Scientist: How does this starting nanobody sit on its target, a DUF7668 domain-containing protein from the Microgenomates group?

Nanobody: QVQLVESGGGSAQPGGSLRLSCAVSGSIFGIYAAGWFRQAPGKQRELVARIYSRGGRTNYADSVKGRFTISRDNGWNTVYLQSNSLKPEDSAVYYCNVEALISPGTLADDYWGQGTQVTVSS

Target: MLIALDQTVAEKIESAIRSIENELVNENYEKVVALTKDSRLTAKDVETALKNYSGKVTVAPGRVFDILEAIEISNFNPKAWAIDYDLWIDGKRSDLTLSLTVSFVGDETISSINNLHIL

Backbone model:
């Protein structure tokens, strides 16, 4: 059974992911990290992971969000969700996965990059 | 390498049923999704149904919801489309598709069968 999110929460998570994805598409690795808080990776770490994989990040089709799982993290305040988002490279799904934590403080969406690796 | 072979097509009367099968073989590391697409003469290929490996979710074209059911065996060796309450508008060549990864560290790709004709009489 898939965990169903409130529509507003789901839309905010998708928007956060798309913002990071767009900067990855544009190879703006400093901006990728700047969009996040307390991320475990530096801009150089992100660049290295992508260079090691070969190819260029492209925008994933919208249907990927129809099946995206967001797993609530126990005992986290404010409430947070763990997400594994497969990057698309050269128009195809890859196994290079962006692992994120997303939380909300008031109206603010806070994203943190946990890892970028072959999963 | 990866091969997809469709079967179960043919002729049906309106209101009838057909069960399409797609045999999946070859070296596959992992499957992300399988699906059925169709193409009528002079039209673009369109998604009919898709089933995902994560969570077992399904997606259907609006035109087939409630009439068609996509399924697969546990090993993804066969993907099925149970097509009930058939209409003349369902007449098309039906193609099986899988989105699959051949080996870790490579891109997934779409693999296609050769198609099977479904003809529903007017």

Colleague: All structures and binding outcomes here are computed, not measured. Numbering is sequential along each chain, not by an antibody scheme. The binder's CDR3 lies along the target loop from Lys92 to Asp95, with binder Glu99 and Asp109 forming salt bridges to target Arg93 and Lys92, respectively. In CDR1, Tyr32 rests against that same arginine. In CDR2, Tyr52 and Arg57 lean on target Ile67, Arg54 pairs with target Asp86, and Arg50 sits near the like charge of target Arg63.

Scientist: What happens with binder tyrosine 32 to serine and proline 104 to tryptophan?

Colleague: The variant is predicted to be deleterious, and no reliable pose emerges. Serine removes the ring that lies against target Arg93, while tryptophan adds bulk where proline only grazes target Asp95. Either could be responsible.

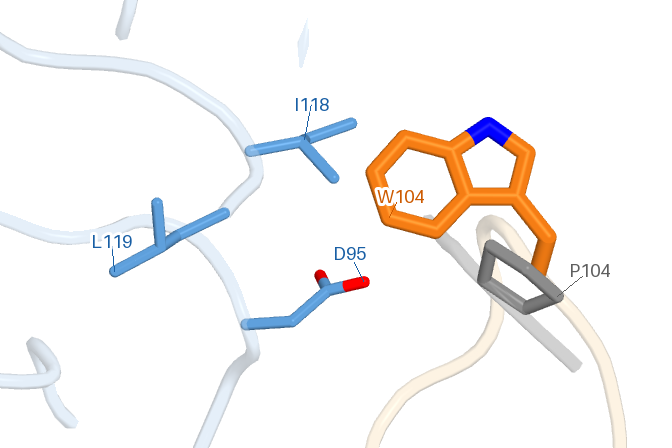
Proline 104 to tryptophan, with the old side chain gray, the new one orange, and target Asp95, Ile118 and Leu119 blue. These views use one predicted model apiece and draw its polar contacts as dashes; the description keeps to bonds found in a majority of the models.

Scientist: And arginine 57 to isoleucine with leucine 107 to tryptophan?

Colleague: This is also predicted to be deleterious, leaving the binder's placement uncertain. Its Arg57 normally meets target Ile67, and its Leu107 nestles among target Ile89, Lys92 and Ser94, where tryptophan may be too large.

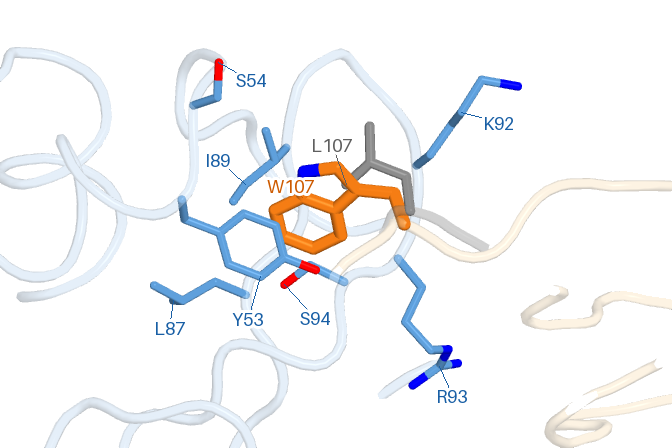
Leucine 107 to tryptophan, with target Tyr53, Ile89, Lys92 and Ser94.

Scientist: What about leucine 101 to asparagine?

Colleague: That replacement is predicted to be beneficial. Leucine merely rests against target Asp95, whereas asparagine hydrogen-bonds to it, and an amide probably suits a carboxylate better than a hydrocarbon does. This variant becomes the parent sequence, the base for further replacements.

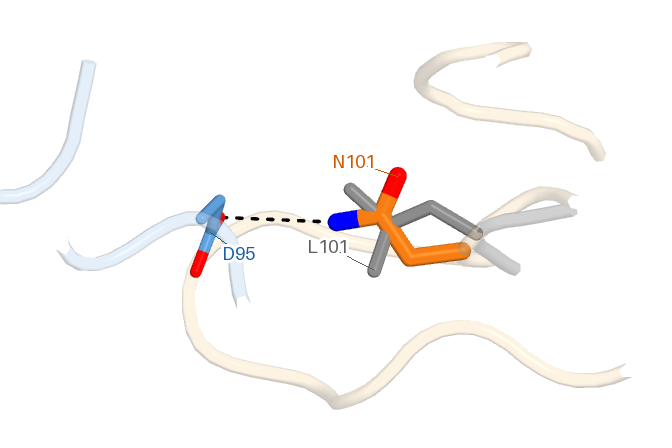
Leucine 101 to asparagine, with target Asp95.

Scientist: How do glycine 30 to lysine and leucine 107 to lysine fare?

Colleague: Together they are predicted to be beneficial, and both are kept. Binder position 30, previously without a steady contact, now hydrogen-bonds to the backbone of target Leu119. Binder Lys107 still lies against target Ile89 and Lys92, but trades contact with Ser94 for a salt bridge to Asp90. Either lysine could supply the gain.

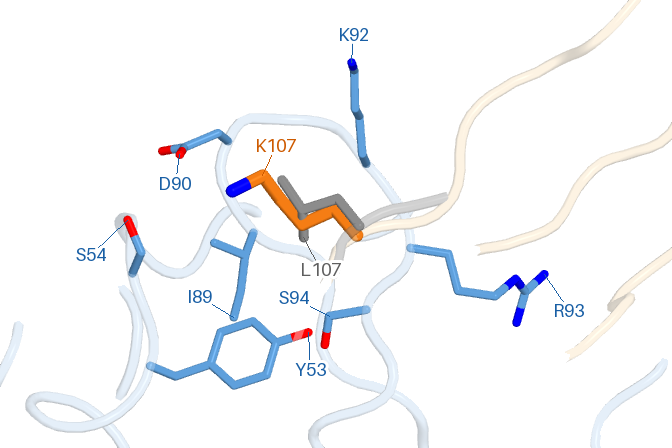
Leucine 107 to lysine, with target Ile89, Asp90 and Lys92.

Scientist: What of glycine 55 to phenylalanine with alanine 108 to aspartate?

Colleague: The prediction is strongly deleterious, with no dependable pose. In the parent sequence, Gly55 just brushes target Glu69, and Ala108 sits against target Arg93, hydrogen-bonded backbone to backbone. Aspartate might seem a natural partner for arginine, but its charge may fit poorly there, or phenylalanine may distort CDR2.

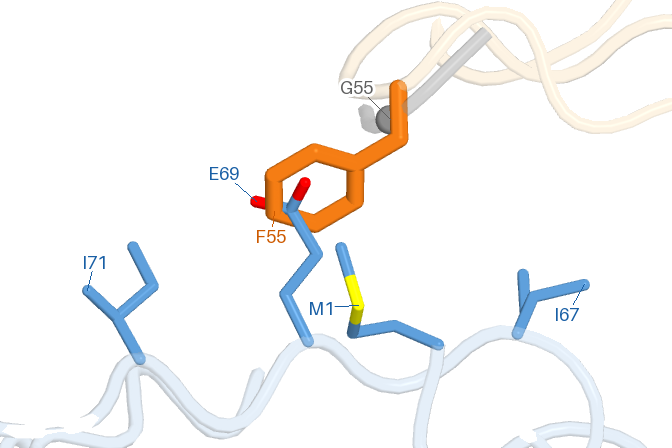
Glycine 55 to phenylalanine, with target Met1, Ile67, Glu69 and Ile71.

Scientist: And arginine 57 to proline?

Colleague: It is predicted to be strongly deleterious. In the current parent sequence, Arg57 lies across target Met1, Ile3 and Ile67 and hydrogen-bonds to the backbone of Asp66. Proline has neither that reach nor a hydrogen to donate, which may explain why no clear pose emerges in this background.

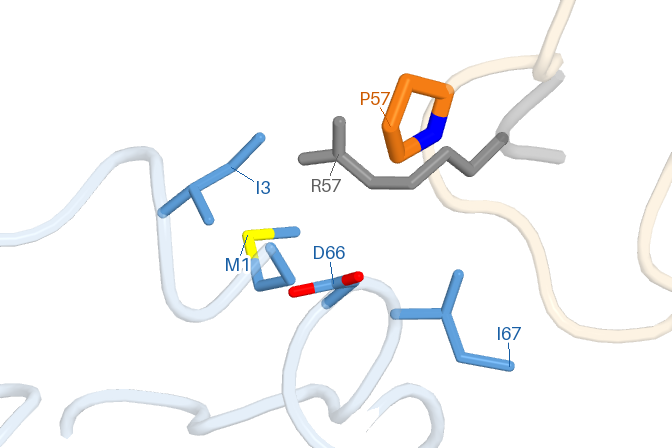
Arginine 57 to proline, with target Met1, Ile3, Asp66 and Ile67.

Scientist: What about arginine 57 to proline with lysine 107 to leucine?

Colleague: This pair is predicted to be beneficial, and both enter the parent sequence. Binder Pro57 keeps only the contact with target Ile3. Binder Leu107 gives up the bridge to target Asp90 and settles back among Ile89, Lys92 and Ser94, while binder Arg54 loses a hydrogen bond to the backbone of target Asp84. These contacts don't explain the gain, but proline's effect evidently depends on what occupies position 107.

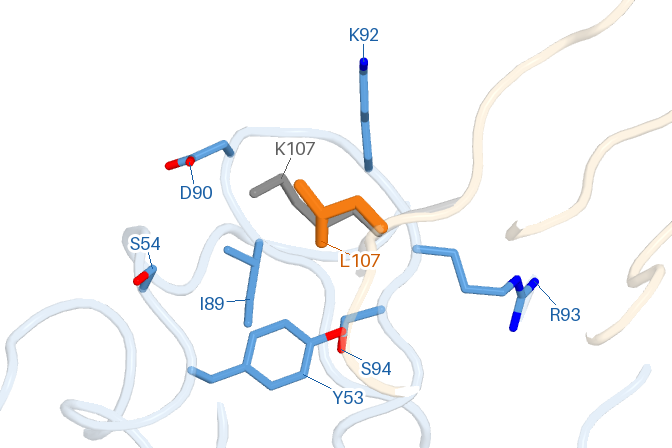
Lysine 107 to leucine, with target Ile89, Asp90, Lys92 and Ser94.

Scientist: What follows from lysine 30 to arginine and arginine 54 to tyrosine?

Colleague: They are predicted to be strongly deleterious, and the binder cannot be placed reliably. Tyrosine lacks the charge for the salt bridge with target Asp86, and arginine may not reproduce lysine's bond to target Leu119.

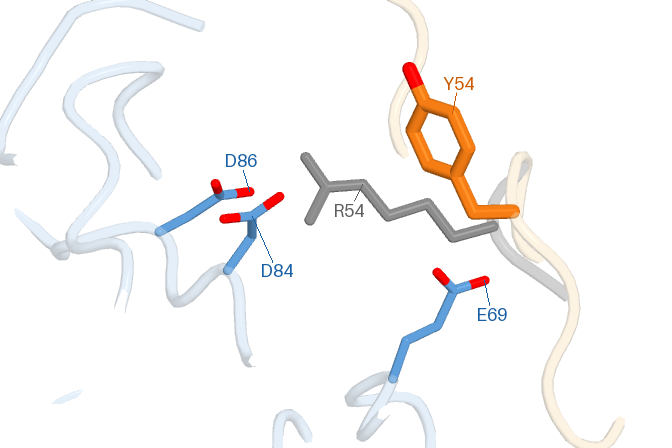
Arginine 54 to tyrosine, with target Glu69, Asp84 and Asp86.

Scientist: And threonine 106 to leucine?

Colleague: A strongly deleterious effect is predicted. Threonine's backbone hydrogen-bonds to target Tyr53, but leucine makes no lasting contact. The pose shifts, and binder Asn101 loses its bond to target Asp95. Since leucine has the same backbone atoms, threonine's side chain probably helps shape the loop.

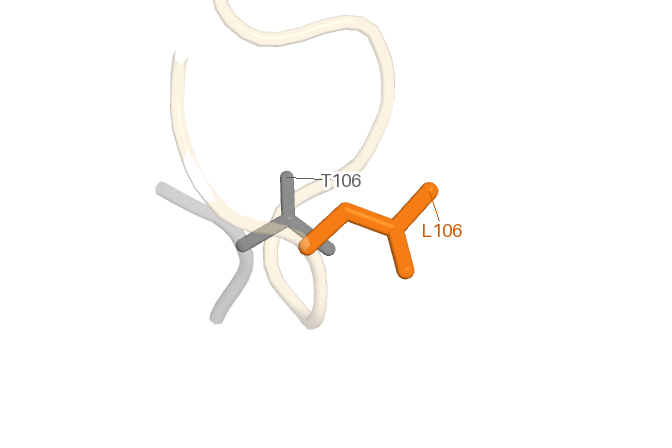
Threonine 106 to leucine, with no target residue near enough to draw.

Scientist: How about tyrosine 52 to histidine with arginine 54 to valine?

Colleague: That variant is predicted to be neutral, so the parent sequence stays. The pose is different, however. Binder position 52 moves from target Ile67 to Arg18, and position 54 leaves target Asp86 for Glu11, Glu14 and Ser15. A similar outcome on another surface says little about tolerance at the original site.

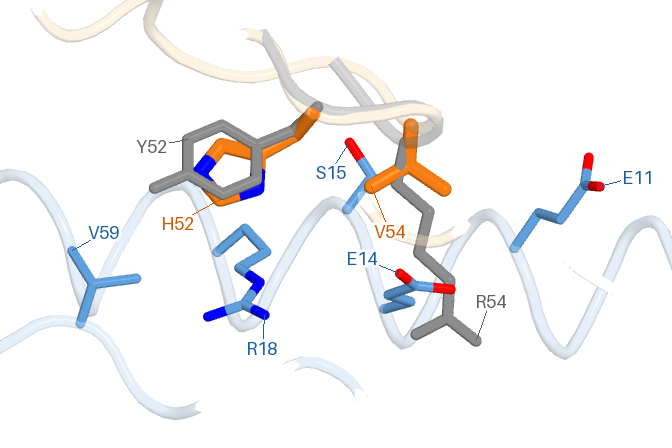
Arginine 54 to valine and tyrosine 52 to histidine, with target Glu11, Glu14, Ser15 and Arg18.

Scientist: What do proline 57 to phenylalanine and serine 103 to arginine do?

Colleague: They are predicted to be strongly deleterious, with no convincing pose. Proline touches target Ile3, and serine only skims target Asp95. Both replacements look chemically matched to those partners, but their size may get in the way.

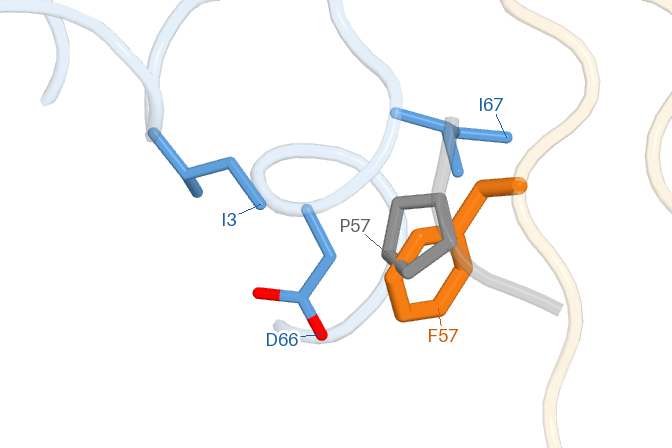
Proline 57 to phenylalanine, with target Ile3, Asp66 and Ile67.

Scientist: And glycine 55 to asparagine with glutamate 99 to phenylalanine?

Colleague: Again the prediction is strongly deleterious, and the pose is unresolved. Phenylalanine cannot form glutamate's salt bridge with target Arg93. Binder Gly55 hardly reaches target Met1 and Ile67, but its flexibility may matter, so the cause remains open.

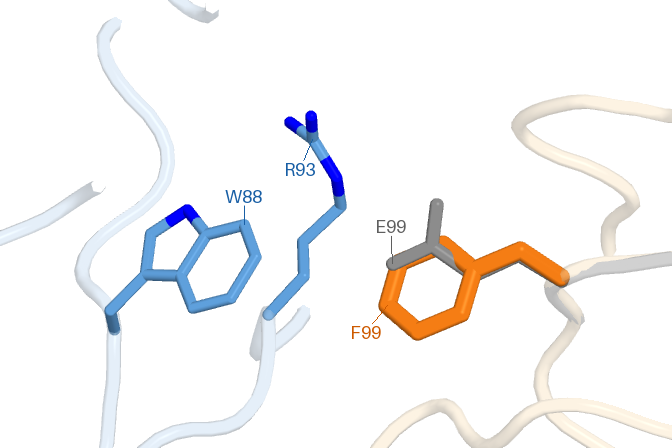
Glutamate 99 to phenylalanine, with target Trp88 and Arg93.

Scientist: What about proline 104 to alanine with leucine 107 to tryptophan?

Colleague: The combination is predicted to be strongly deleterious. The binder docks differently, with its Trp107 against target Pro61, Arg63 and Val64, away from leucine's place by Ile89. Alanine loses proline's faint contact with target Asp95 and Ile118. Excess bulk or a looser CDR3 could be the cause.

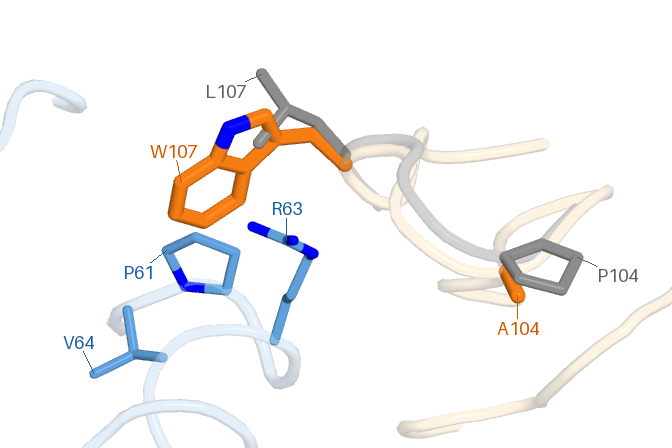
Leucine 107 to tryptophan and proline 104 to alanine, with target Pro61, Arg63 and Val64.

Scientist: And arginine 54 to glutamine with glutamate 99 to asparagine?

Colleague: These are predicted to be strongly deleterious, yielding no trustworthy pose. Uncharged amides replace the salt-bridge partners of target Asp86 and Arg93, which suggests that polarity alone is insufficient at one or both positions.

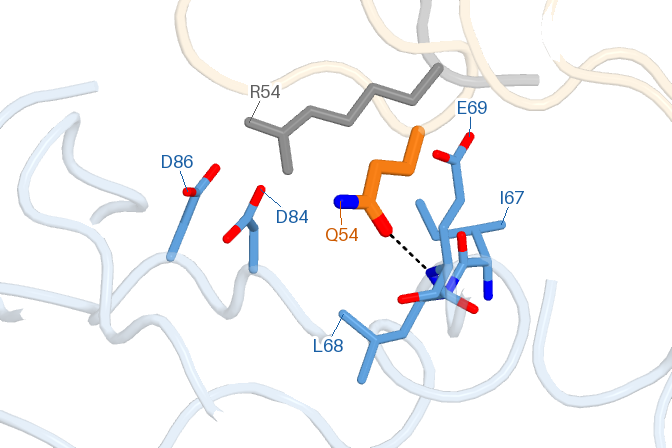
Arginine 54 to glutamine, with target Glu69, Asp84 and Asp86.

Scientist: How do phenylalanine 29 to serine and alanine 108 to valine fare?

Colleague: They are predicted to be beneficial, and both join the parent sequence. Binder position 29 has no steady target contact before or after, and valine keeps alanine's backbone bond and packing with target Arg93. Elsewhere, binder Arg50 no longer sits close to target Arg63, and binder Glu99 loses its bridge to target Arg93. Less repulsion or snugger packing may help, but neither replacement can take sole credit.

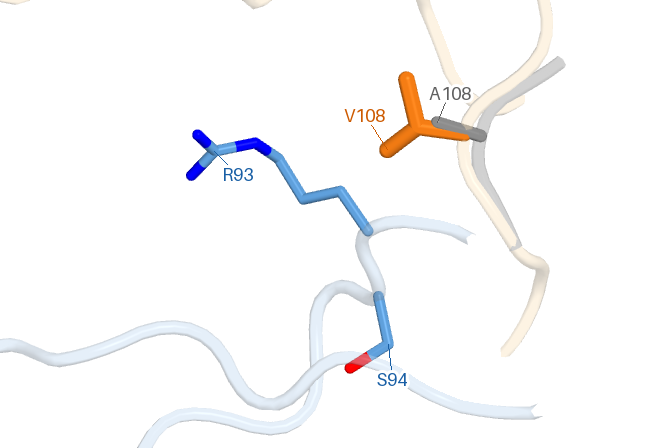
Alanine 108 to valine, with target Arg93 and Ser94.

Scientist: What of arginine 54 to glycine with glycine 105 to leucine?

Colleague: This variant is predicted to be strongly deleterious and has no well-defined pose. It removes the charge paired with target Asp86 and adds a side chain where glycine's backbone bonds to target Asp95, possibly blocking that close approach.

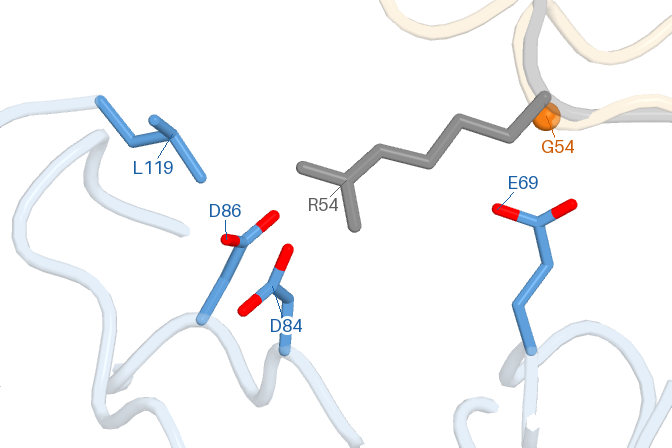
Arginine 54 to glycine, with target Glu69, Asp84, Asp86 and Leu119.

Scientist: And alanine 33 to serine with valine 108 to alanine?

Colleague: The pair is predicted to be strongly deleterious. Yet binder Ala108 keeps valine's contacts with target Arg93, binder Glu99 regains its bridge to that arginine, and neither residue at binder position 33 steadily touches the target. The contacts don't account for the loss.

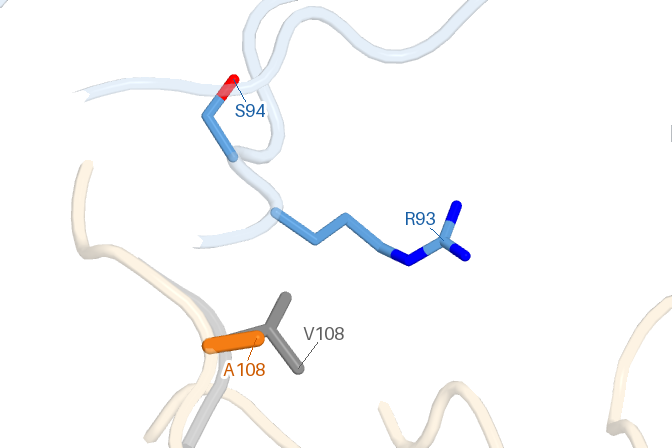
Valine 108 to alanine, with target Arg93 and Ser94.

Scientist: Which design comes out best overall?

Colleague: It is the one carrying phenylalanine 29 to serine, glycine 30 to lysine, arginine 57 to proline, leucine 101 to asparagine and alanine 108 to valine. Its predicted binding is far better than the starting design's, and its interface is modelled with confidence.

Final sequence: QVQLVESGGGSAQPGGSLRLSCAVSGSISKIYAAGWFRQAPGKQRELVARIYSRGGPTNYADSVKGRFTISRDNGWNTVYLQSNSLKPEDSAVYYCNVEANISPGTLVDDYWGQGTQVTVSS

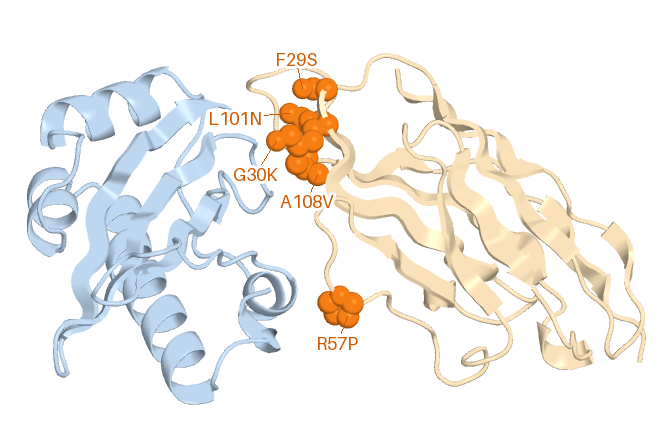
The final complex, with the target pale blue, the binder pale orange and side chains that differ from the start as orange spheres.

Scientist: So what does this target want from a binder?

Colleague: The predictions favor a CDR3 whose backbone hydrogen-bonds to the target, with binder Gly105, Thr106 and Val108 meeting target Asp95, Tyr53 and Arg93, respectively. The clearest side-chain preference is a hydrogen-bonding amide at binder position 101, facing target Asp95. Binder Leu107 supplies medium-sized hydrophobic packing among target Tyr53, Ile89, Lys92 and Ser94, and binder Asp109 offers a negative charge to target Lys92.

Around that core, the favored design pairs its positive Arg54 with target Asp86 and its Lys30 with the backbone of target Leu119. Its aromatic Tyr32 and Tyr52 rest on target Arg93 and Ile67. Its Pro57 meets target Ile3 and is favored with leucine at 107, but not with lysine.

The predictions argue against leucine at binder position 106. Less certainly, because those replacements come in pairs, they also discourage tryptophan at 107, aspartate at 108, and replacing the binder's Gly55, Gly105, Arg54 or Glu99, even though Glu99's salt bridge itself appears dispensable.